The target was RWD domain-containing protein 2B from Auxenochlorella protothecoides.

Target sequence: MCCRLFWFHHIKSLTKRKVIVQEAKNLEVYPLRIGGFSKPGFPGVIVAEGSLAALEGYTATLRALRWSAMAVRGEEAGGLTRRLPLPLREVAGEGMGELASLCRGAGVEALFLSALKLPTV

Starting nanobody, numbered sequentially along the chain: EVQLVESGGGLVQAGGSLRLSCAASGFTFEDSIVTWYRQAPGKEREWVAAINDEGKTGYADSVKGRFTISRDNSKNTVYLQMNSLKPEDTAVYYCNVLVIYDDDSPTRYWGQGTQVTVSS

In silico complex, binder last:
């Protein structure tokens, strides 16, 4: 299992938010599904977990959508154990604090902080 | 009724070329994202190439520079030109369409696949 963090200038379109969540559930291409979190708003952030092959396909689907800006900002190779919940779900708010707390609880805080270049005190 | 028909597969020597076609019907083709996937025996289905409604393309690292995806909206067809083929490209190749409706859930449709075999 690998984790990948996607950064977007923003995620606002309902159509794109549906693709993000529905694609993570697509058993025809992701038999083990994609886990993780999606934070809409400004900035938009997705933290996704799956096999490398599944994440390559998920990344390709996201890149095919139209964005002001999108980047893969971090990746973590993983073992066989999942750390993020299944399936990938949209968090309730647009706040970065909730996403940070969820990433900390899942054990991917280092990926989150480094990929988003968040300052330390 | 949505239909996708792949063609153009076959047996080819390493270093050779093939051109795959995916003919589509039963939906608004120009509003879709078209993707080629492949699956070798005992392996996961893996992404190969994608083209969106505006003609923006993407490729897996393993095929970049060798494969070219293109679309012809007048014929509702997508092509995958495969050059410099290697034995590791041996797989069943599937055409896939992601159709995005404003009022509905995004939906994927699959072709039946076409076999590509690259001999050394």
């Amino acid at each position: 299992m690998c984790c990948r963090l996607f950064w977007f200038h923003h995620i606002k379109s309902l159509t794109k938010r549906k693709v993000i969540v529905q694609e993570a559930k697509n058993l025809e291409v992701y038999p083990l599904r994609i886990g993780g979190f999606s934070k809409p708003g400004f900035p938009g952030v997705i933290v996704a977990e799956g096999s490398l092959a599944a994440l390559e396909g998920y990344t390709a689907t996201l890149r095919a959508l139209r964005w002001s800006a999108m980047a893969v900002r971090g990746e973590e190779a993983g073992g066989l154990t999942r750390r993020l919940p299944l399936p990938l779900r949209e968090v309730a708010g647009e706040g970065m604090g909730e996403l940070a707390s969820l990433c900390r609880g899942a054990g991917v805080e280092a990926l989150f902080l480094s990929a988003l270049k968040l300052p330390t005190v | 009724e949505v239909q996708l028909v792949e063609s153009g597969g076959g047996l080819v020597q390493a270093g050779g070329s093939l051109r795959l076609s995916c003919a589509a019907s039963g939906f608004t083709f120009e509003d879709s994202i078209v993707t080629w996937y492949r699956q070798a025996p005992g392996k996961e289905r893996e992404w190969v190439a994608a083209i969106n409604d505006e003609g923006k393309t993407g490729y897996a690292d393993s095929v970049k520079g060798r494969f070219t995806i293109s679309r012809d909206n007048s014929k509702n067809t997508v092509y995958l030109q495969m050059n410099s083929l290697k034995p590791e490209d041996t797989a069943v190749y599937y055409c896939n369409v992601l159709v995005i409706y404003d009022d509905d859930s995004p939906t994927r449709y699959w072709g039946q696949g076409t076999q590509v075999t690259v001999s050394s």

Every structure and effect on binding below came from a prediction model and should be read as a plausible estimate, since nothing was measured.

The first design, I33->N + N52->K + R108->A, came out far behind the start in the prediction. Originally, binder I33 and N52 had rested against target A64, with N52 hydrogen-bonded to its backbone. Binder R108 had formed a salt bridge with target E23 and a hydrogen bond to T61, both impossible for alanine. The variant had no reliable placement on the target, and the start remained the incumbent.

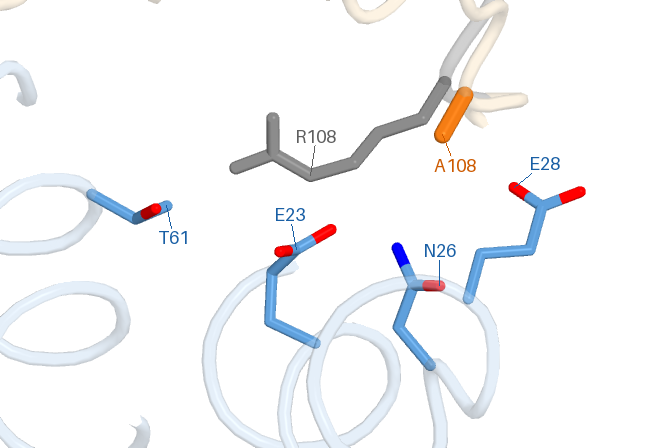
R108->A near target E23, N26, E28 and T61, with the old side chain gray, the new one orange and target residues blue. In every panel, a dashed line is a polar contact in that particular model; a bond that most other predictions lack is treated as absent in the text.

With N52->D + L98->N, the modelled interface deteriorated sharply, leaving no dependable pose. Aspartate lacks the amide with which binder N52 could donate a hydrogen bond to the target's A64 backbone. In CDR3, L98 had only grazed target V19, E23 and T61, though a polar replacement may have suited that partly nonpolar spot poorly.

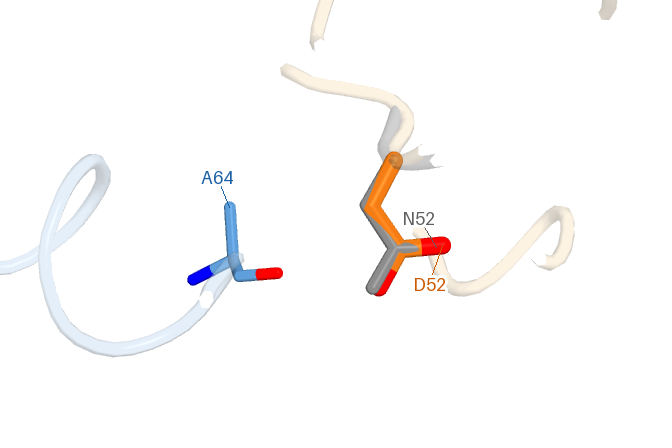
N52->D beside target A64.

N52->L + K56->R + D102->A brought a large predicted loss, and the binding geometry became uncertain. Binder K56 had merely brushed target R63, as D102 had T15 and K18. Suspicion therefore fell mainly on position 52, where a leucine side chain could not hydrogen-bond to target A64.

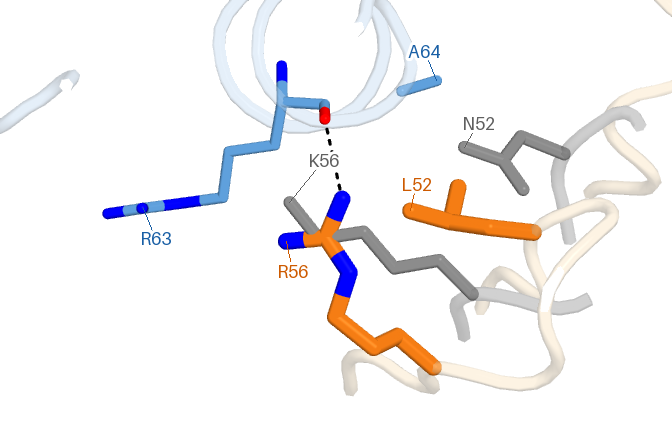
N52->L and K56->R with target R63 and A64.

Predicted affinity decreased steeply for L98->K + D102->Y + D104->E. All these CDR3 residues had touched the target only lightly, L98 near V19, E23 and T61, and both aspartates near K18. Such faint contacts did not explain why the model could no longer place the binder.

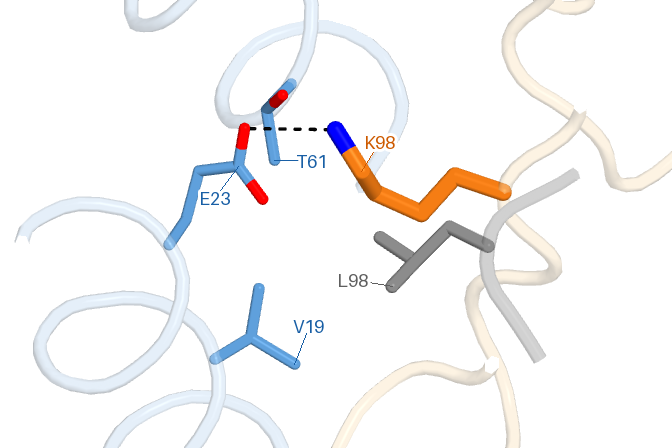
L98->K with target V19, E23 and T61.

The modelled interaction got much weaker with L98->Y + I100->F + D102->L. Binder I100 had nestled against T15 and V19 on a target helix. Aromatic rings at both 98 and 100 may have been too bulky there, although no trustworthy pose was available to show it.

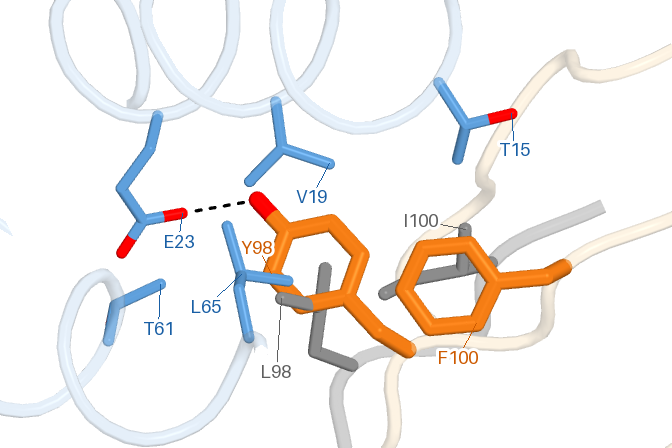
I100->F and L98->Y with target T15, V19, E23, T61 and L65.

E54->Q + K56->Q + R108->H fell far behind in the prediction, with no settled pose. Binder E54 had paired with target R66, and binder R108 with target E23. Glutamine is neutral, and histidine is shorter than arginine and usually uncharged, so the design gave up charge pairing in both CDR2 and CDR3.

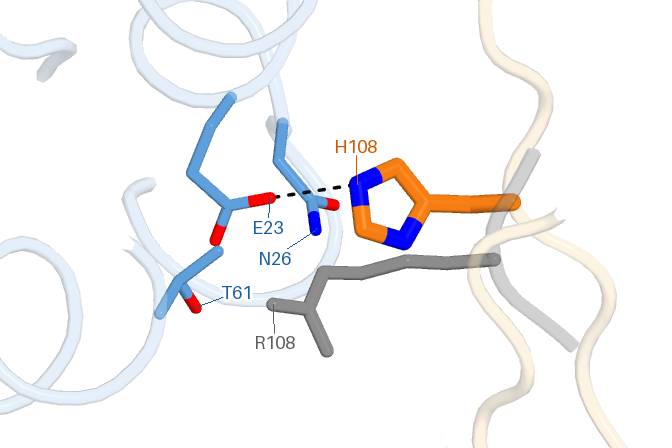
R108->H with target E23, N26 and T61.

E54->A + G58->W produced a predicted gain and became the incumbent. Binder A54 lost the salt bridge and kept only a glancing contact with target R66. However, where G58 had made no lasting contact, tryptophan lay against target R63 and A64. A broad ring suits the methyl of alanine and the aliphatic stem of arginine, so this packing plausibly outweighed the lost charge pair.

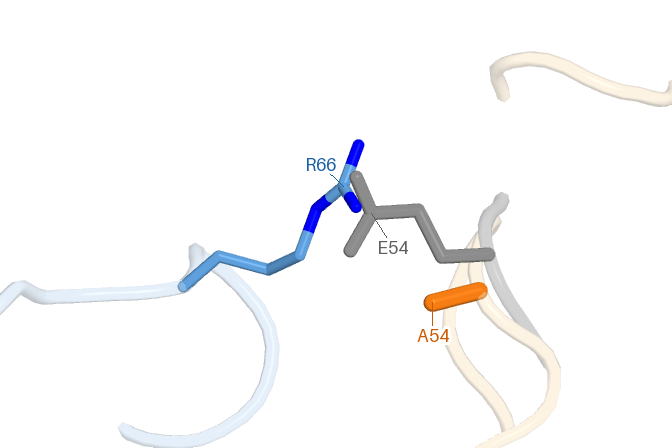
E54->A beside target R66.

Under L98->H + D102->F, predicted affinity decreased from that of the incumbent. Binder H98 pressed against target V19 more closely than leucine had, and F102 added a hydrogen bond to target T15 through its own backbone. These added contacts did not account for the loss, though partly burying a polar ring may have carried a cost.

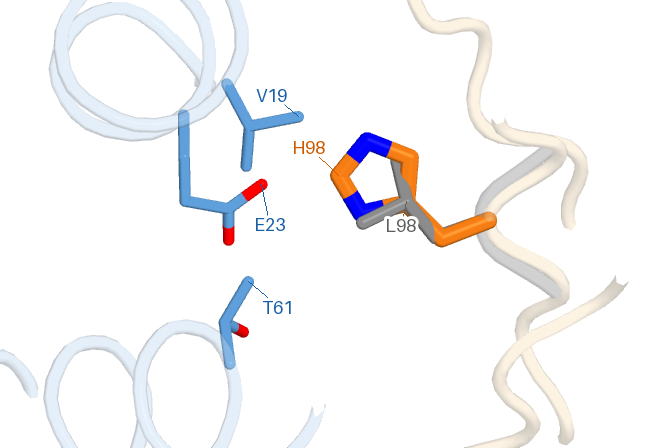
L98->H with target V19, E23 and T61.

W58->F + Y101->R + D104->N left the modelled interaction essentially unchanged, and the incumbent stayed. Binder F58 covered target R63 and A64 as tryptophan had, suggesting that a smaller ring sufficed. Position 101 made no persistent contact with either side chain, while N104 only skimmed target T15 and K18.

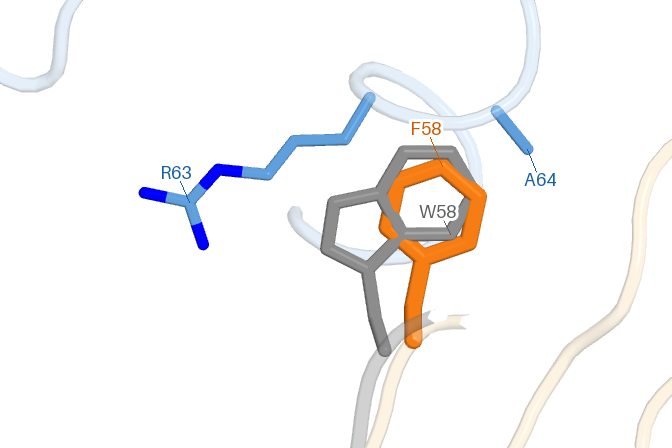
W58->F with target R63 and A64.

A large predicted loss followed L98->D + I100->T + P106->R, and no convincing pose emerged. Binder I100 had leaned on target T15 and V19, and P106 on K18 and V19. The replacements made this nonpolar CDR3 surface polar and may have put like charges together, binder D98 near target E23 and binder R106 near target K18.

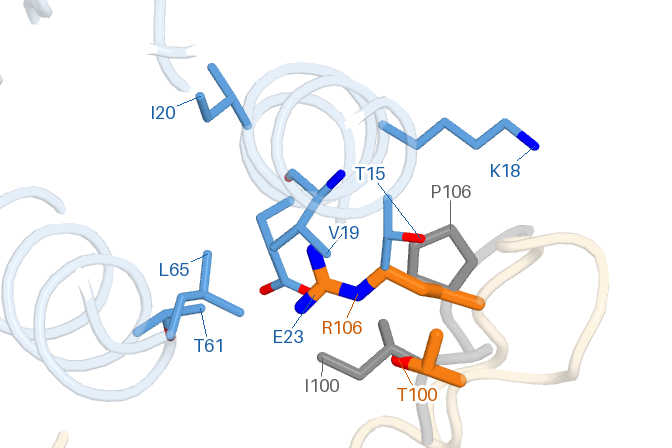
P106->R and I100->T with target residues including T15, K18, V19 and E23.

The modelled interface deteriorated badly with I100->V + P106->S + R108->Y, and the binder's placement was unresolved. Valine offered less surface to target V19, serine lacked the proline ring that had met K18 and V19, and tyrosine could not form a salt bridge with E23. Any of these could have loosened the hold of CDR3.

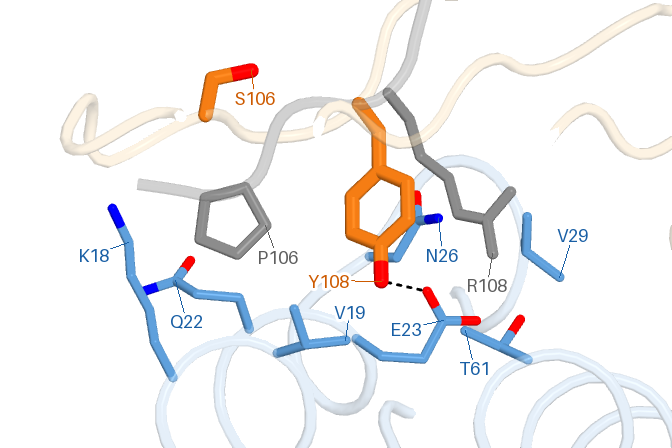
R108->Y and P106->S with target residues including K18, V19, E23 and T61.

N52->R + D102->Y + D103->S came out level in the prediction and was not retained. Binder R52 preserved the hydrogen bond to the target's A64 backbone, but packed against the like-charged target R66. Neither Y102 nor S103 engaged the target consistently. Elsewhere, the backbone of binder D104 bonded to target K18, while binder W47 lost its packing on target E56 and I100 on target T15. Position 52 could thus accept another hydrogen-bond donor, at least in this setting.

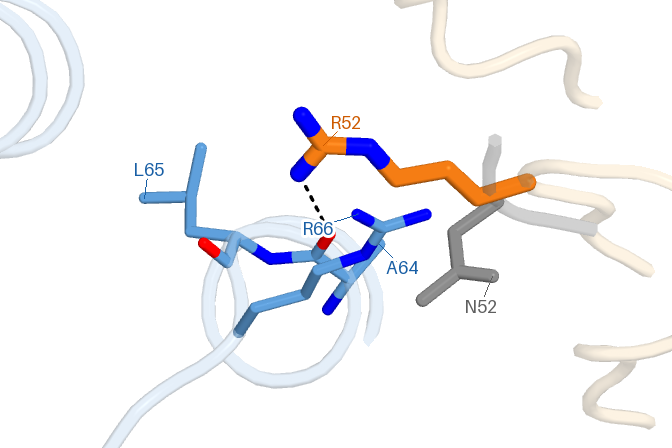
N52->R with target A64, L65 and R66.

The modelled interaction got stronger with V34->A + A54->E + W58->Y, which became the new incumbent. Binder E54 restored the salt bridge to target R66. Y58 kept the ring packing on target R63 and A64 and added a hydrogen bond to the R63 backbone, presumably through its hydroxyl. Position 34 had no regular target contact before or after, but an indirect contribution could not be excluded.

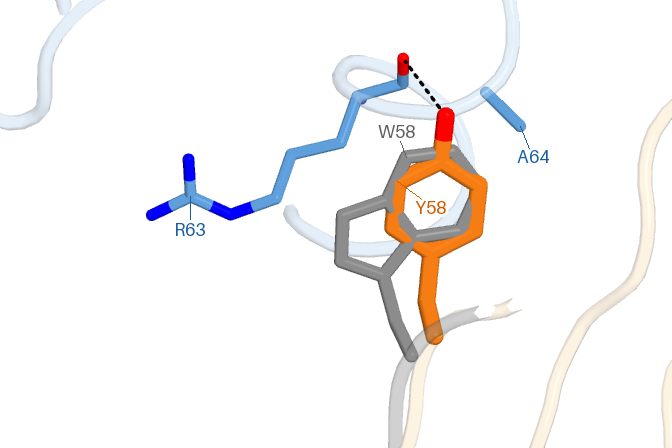
W58->Y with target R63 and A64.

L98->K + R108->M came out behind in the prediction. The salt bridge to target E23 moved from binder R108 to K98, which also rested on T61. M108 retained the packing on target N26 but lost the hydrogen bond to T61. Binder E44 and P106 also slipped off target A53 and Q22, respectively. Supplying the charge from another position apparently did not replace everything arginine had done.

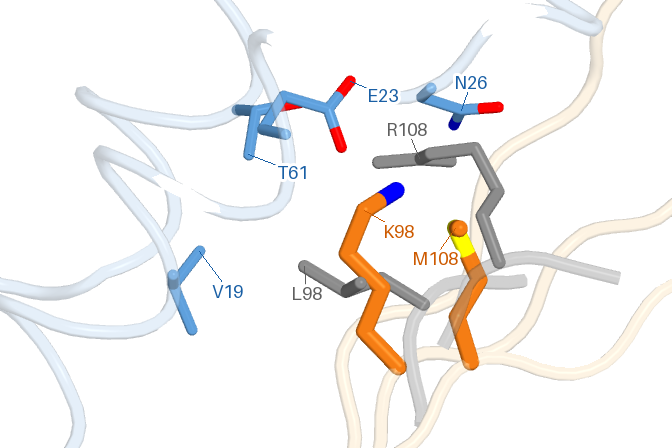
R108->M and L98->K with target V19, E23, N26 and T61.

For E54->A + Y58->W + S105->D, predicted affinity held about steady, so the incumbent stood. The binder gave up its E54 salt bridge to target R66 and its hydrogen bond to the R63 backbone, while W58 still covered R63 and A64. Binder position 105 exchanged packing on target Q22 for a salt bridge with K18, which may have compensated.

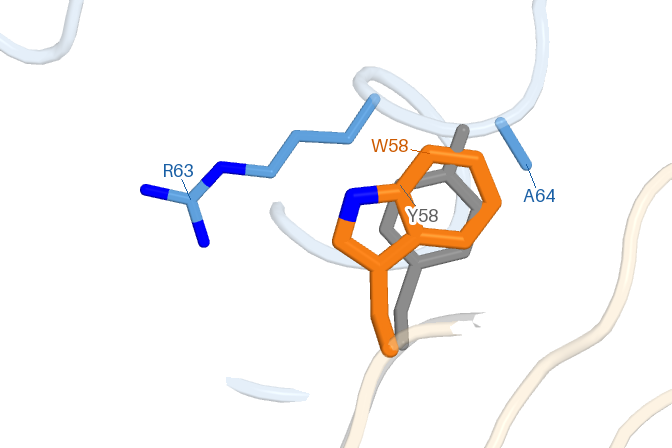
Y58->W with target R63 and A64.

Predicted affinity decreased heavily with N52->Y + Y58->E + I100->V, and the model found no credible pose. The design removed the binder's ring from target R63 and A64, put a bulky side chain where N52 had bonded to A64, and trimmed the one facing target V19. With both CDR2 and CDR3 disturbed, no single cause could be identified.

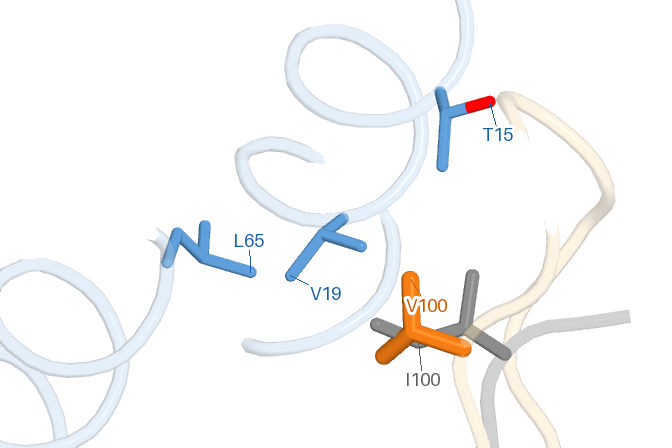
I100->V with target T15, V19 and L65.

E54->A + K56->E + Y58->W gave neither a clear predicted gain nor a loss, and was set aside. Binder A54 touched target R66 without a salt bridge, and the binder's new E56 only grazed R66. W58 kept the packing but not the hydrogen bond at target R63, and binder P106 lost its packing on target Q22. The contacts offered no clear compensation, which cautioned against crediting the earlier gain to the polar bonds of E54 and Y58 alone.

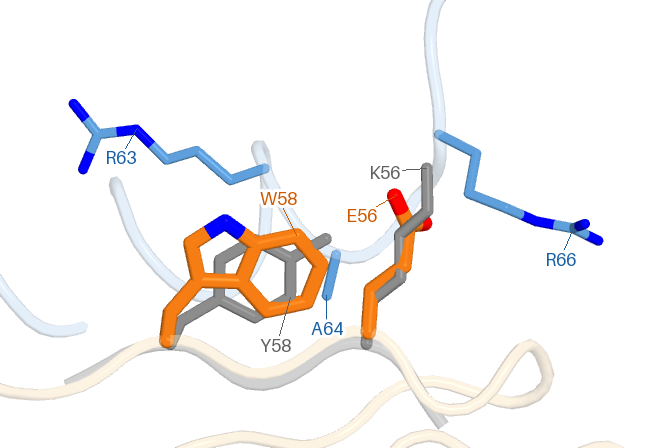
Y58->W and K56->E with target R63, A64 and R66.

With N52->L + L98->A + S105->I, the modelled interaction got far weaker and the pose became uncertain. Leucine again removed the side chain's ability to bond to the target's A64 backbone. Binder A98 had less reach toward target V19, E23, N26 and T61, and I105 put a larger, nonpolar group where serine had met target Q22.

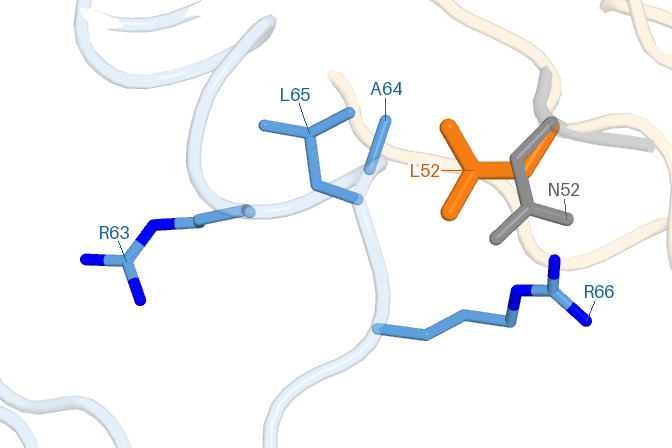
N52->L with target R63, A64, L65 and R66.

The best design overall was the incumbent from V34->A + A54->E + W58->Y. It differed from the start only by V34->A + G58->Y, yet came out far ahead in the prediction, with a confidently modelled interface.

Final sequence: EVQLVESGGGLVQAGGSLRLSCAASGFTFEDSIATWYRQAPGKEREWVAAINDEGKTYYADSVKGRFTISRDNSKNTVYLQMNSLKPEDTAVYYCNVLVIYDDDSPTRYWGQGTQVTVSS

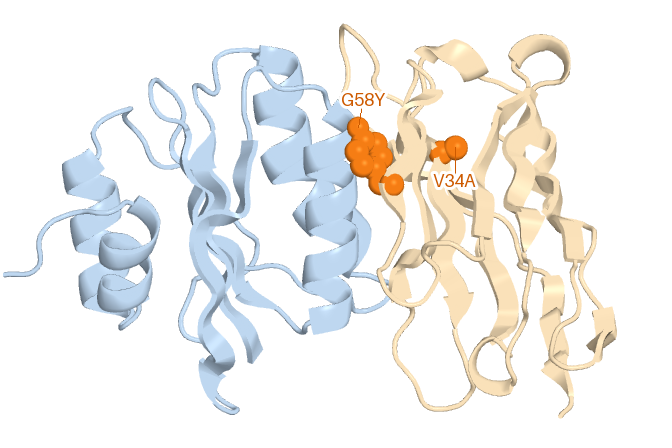
The whole final complex, with the target pale blue, the binder pale orange and side chains differing from the start as orange spheres.

Taken together, the predictions favored an aromatic ring at binder position 58 over target R63 and A64. Tyrosine added a backbone hydrogen bond, but tryptophan and phenylalanine also served. Nearby, they favored a donor such as N52 for the target's A64 backbone, with I33 packed against the same residue. Binder D53 and E54 paired with target R66, although the E54 charge was dispensable in several designs.

In CDR3, the preferred arrangement was nonpolar I100 and P106 against target V19, L98 beside them, and the long, positive R108 reaching target E23 and T61. The unchanged framework completed the interface, with binder W47 on target E56, G57 and A60, E44 bonded to target S51, Y37 on target L32, and R45 and W110 on target Y30.

The predictions argued against replacing binder L98, I100, P106 or R108, and against removing the donor at 52 or the ring at 58. Every design that did so fell behind, although each carried several replacements, so individual blame remained an inference. Binder positions 101 to 104 appeared more forgiving, but changes there yielded no predicted gain.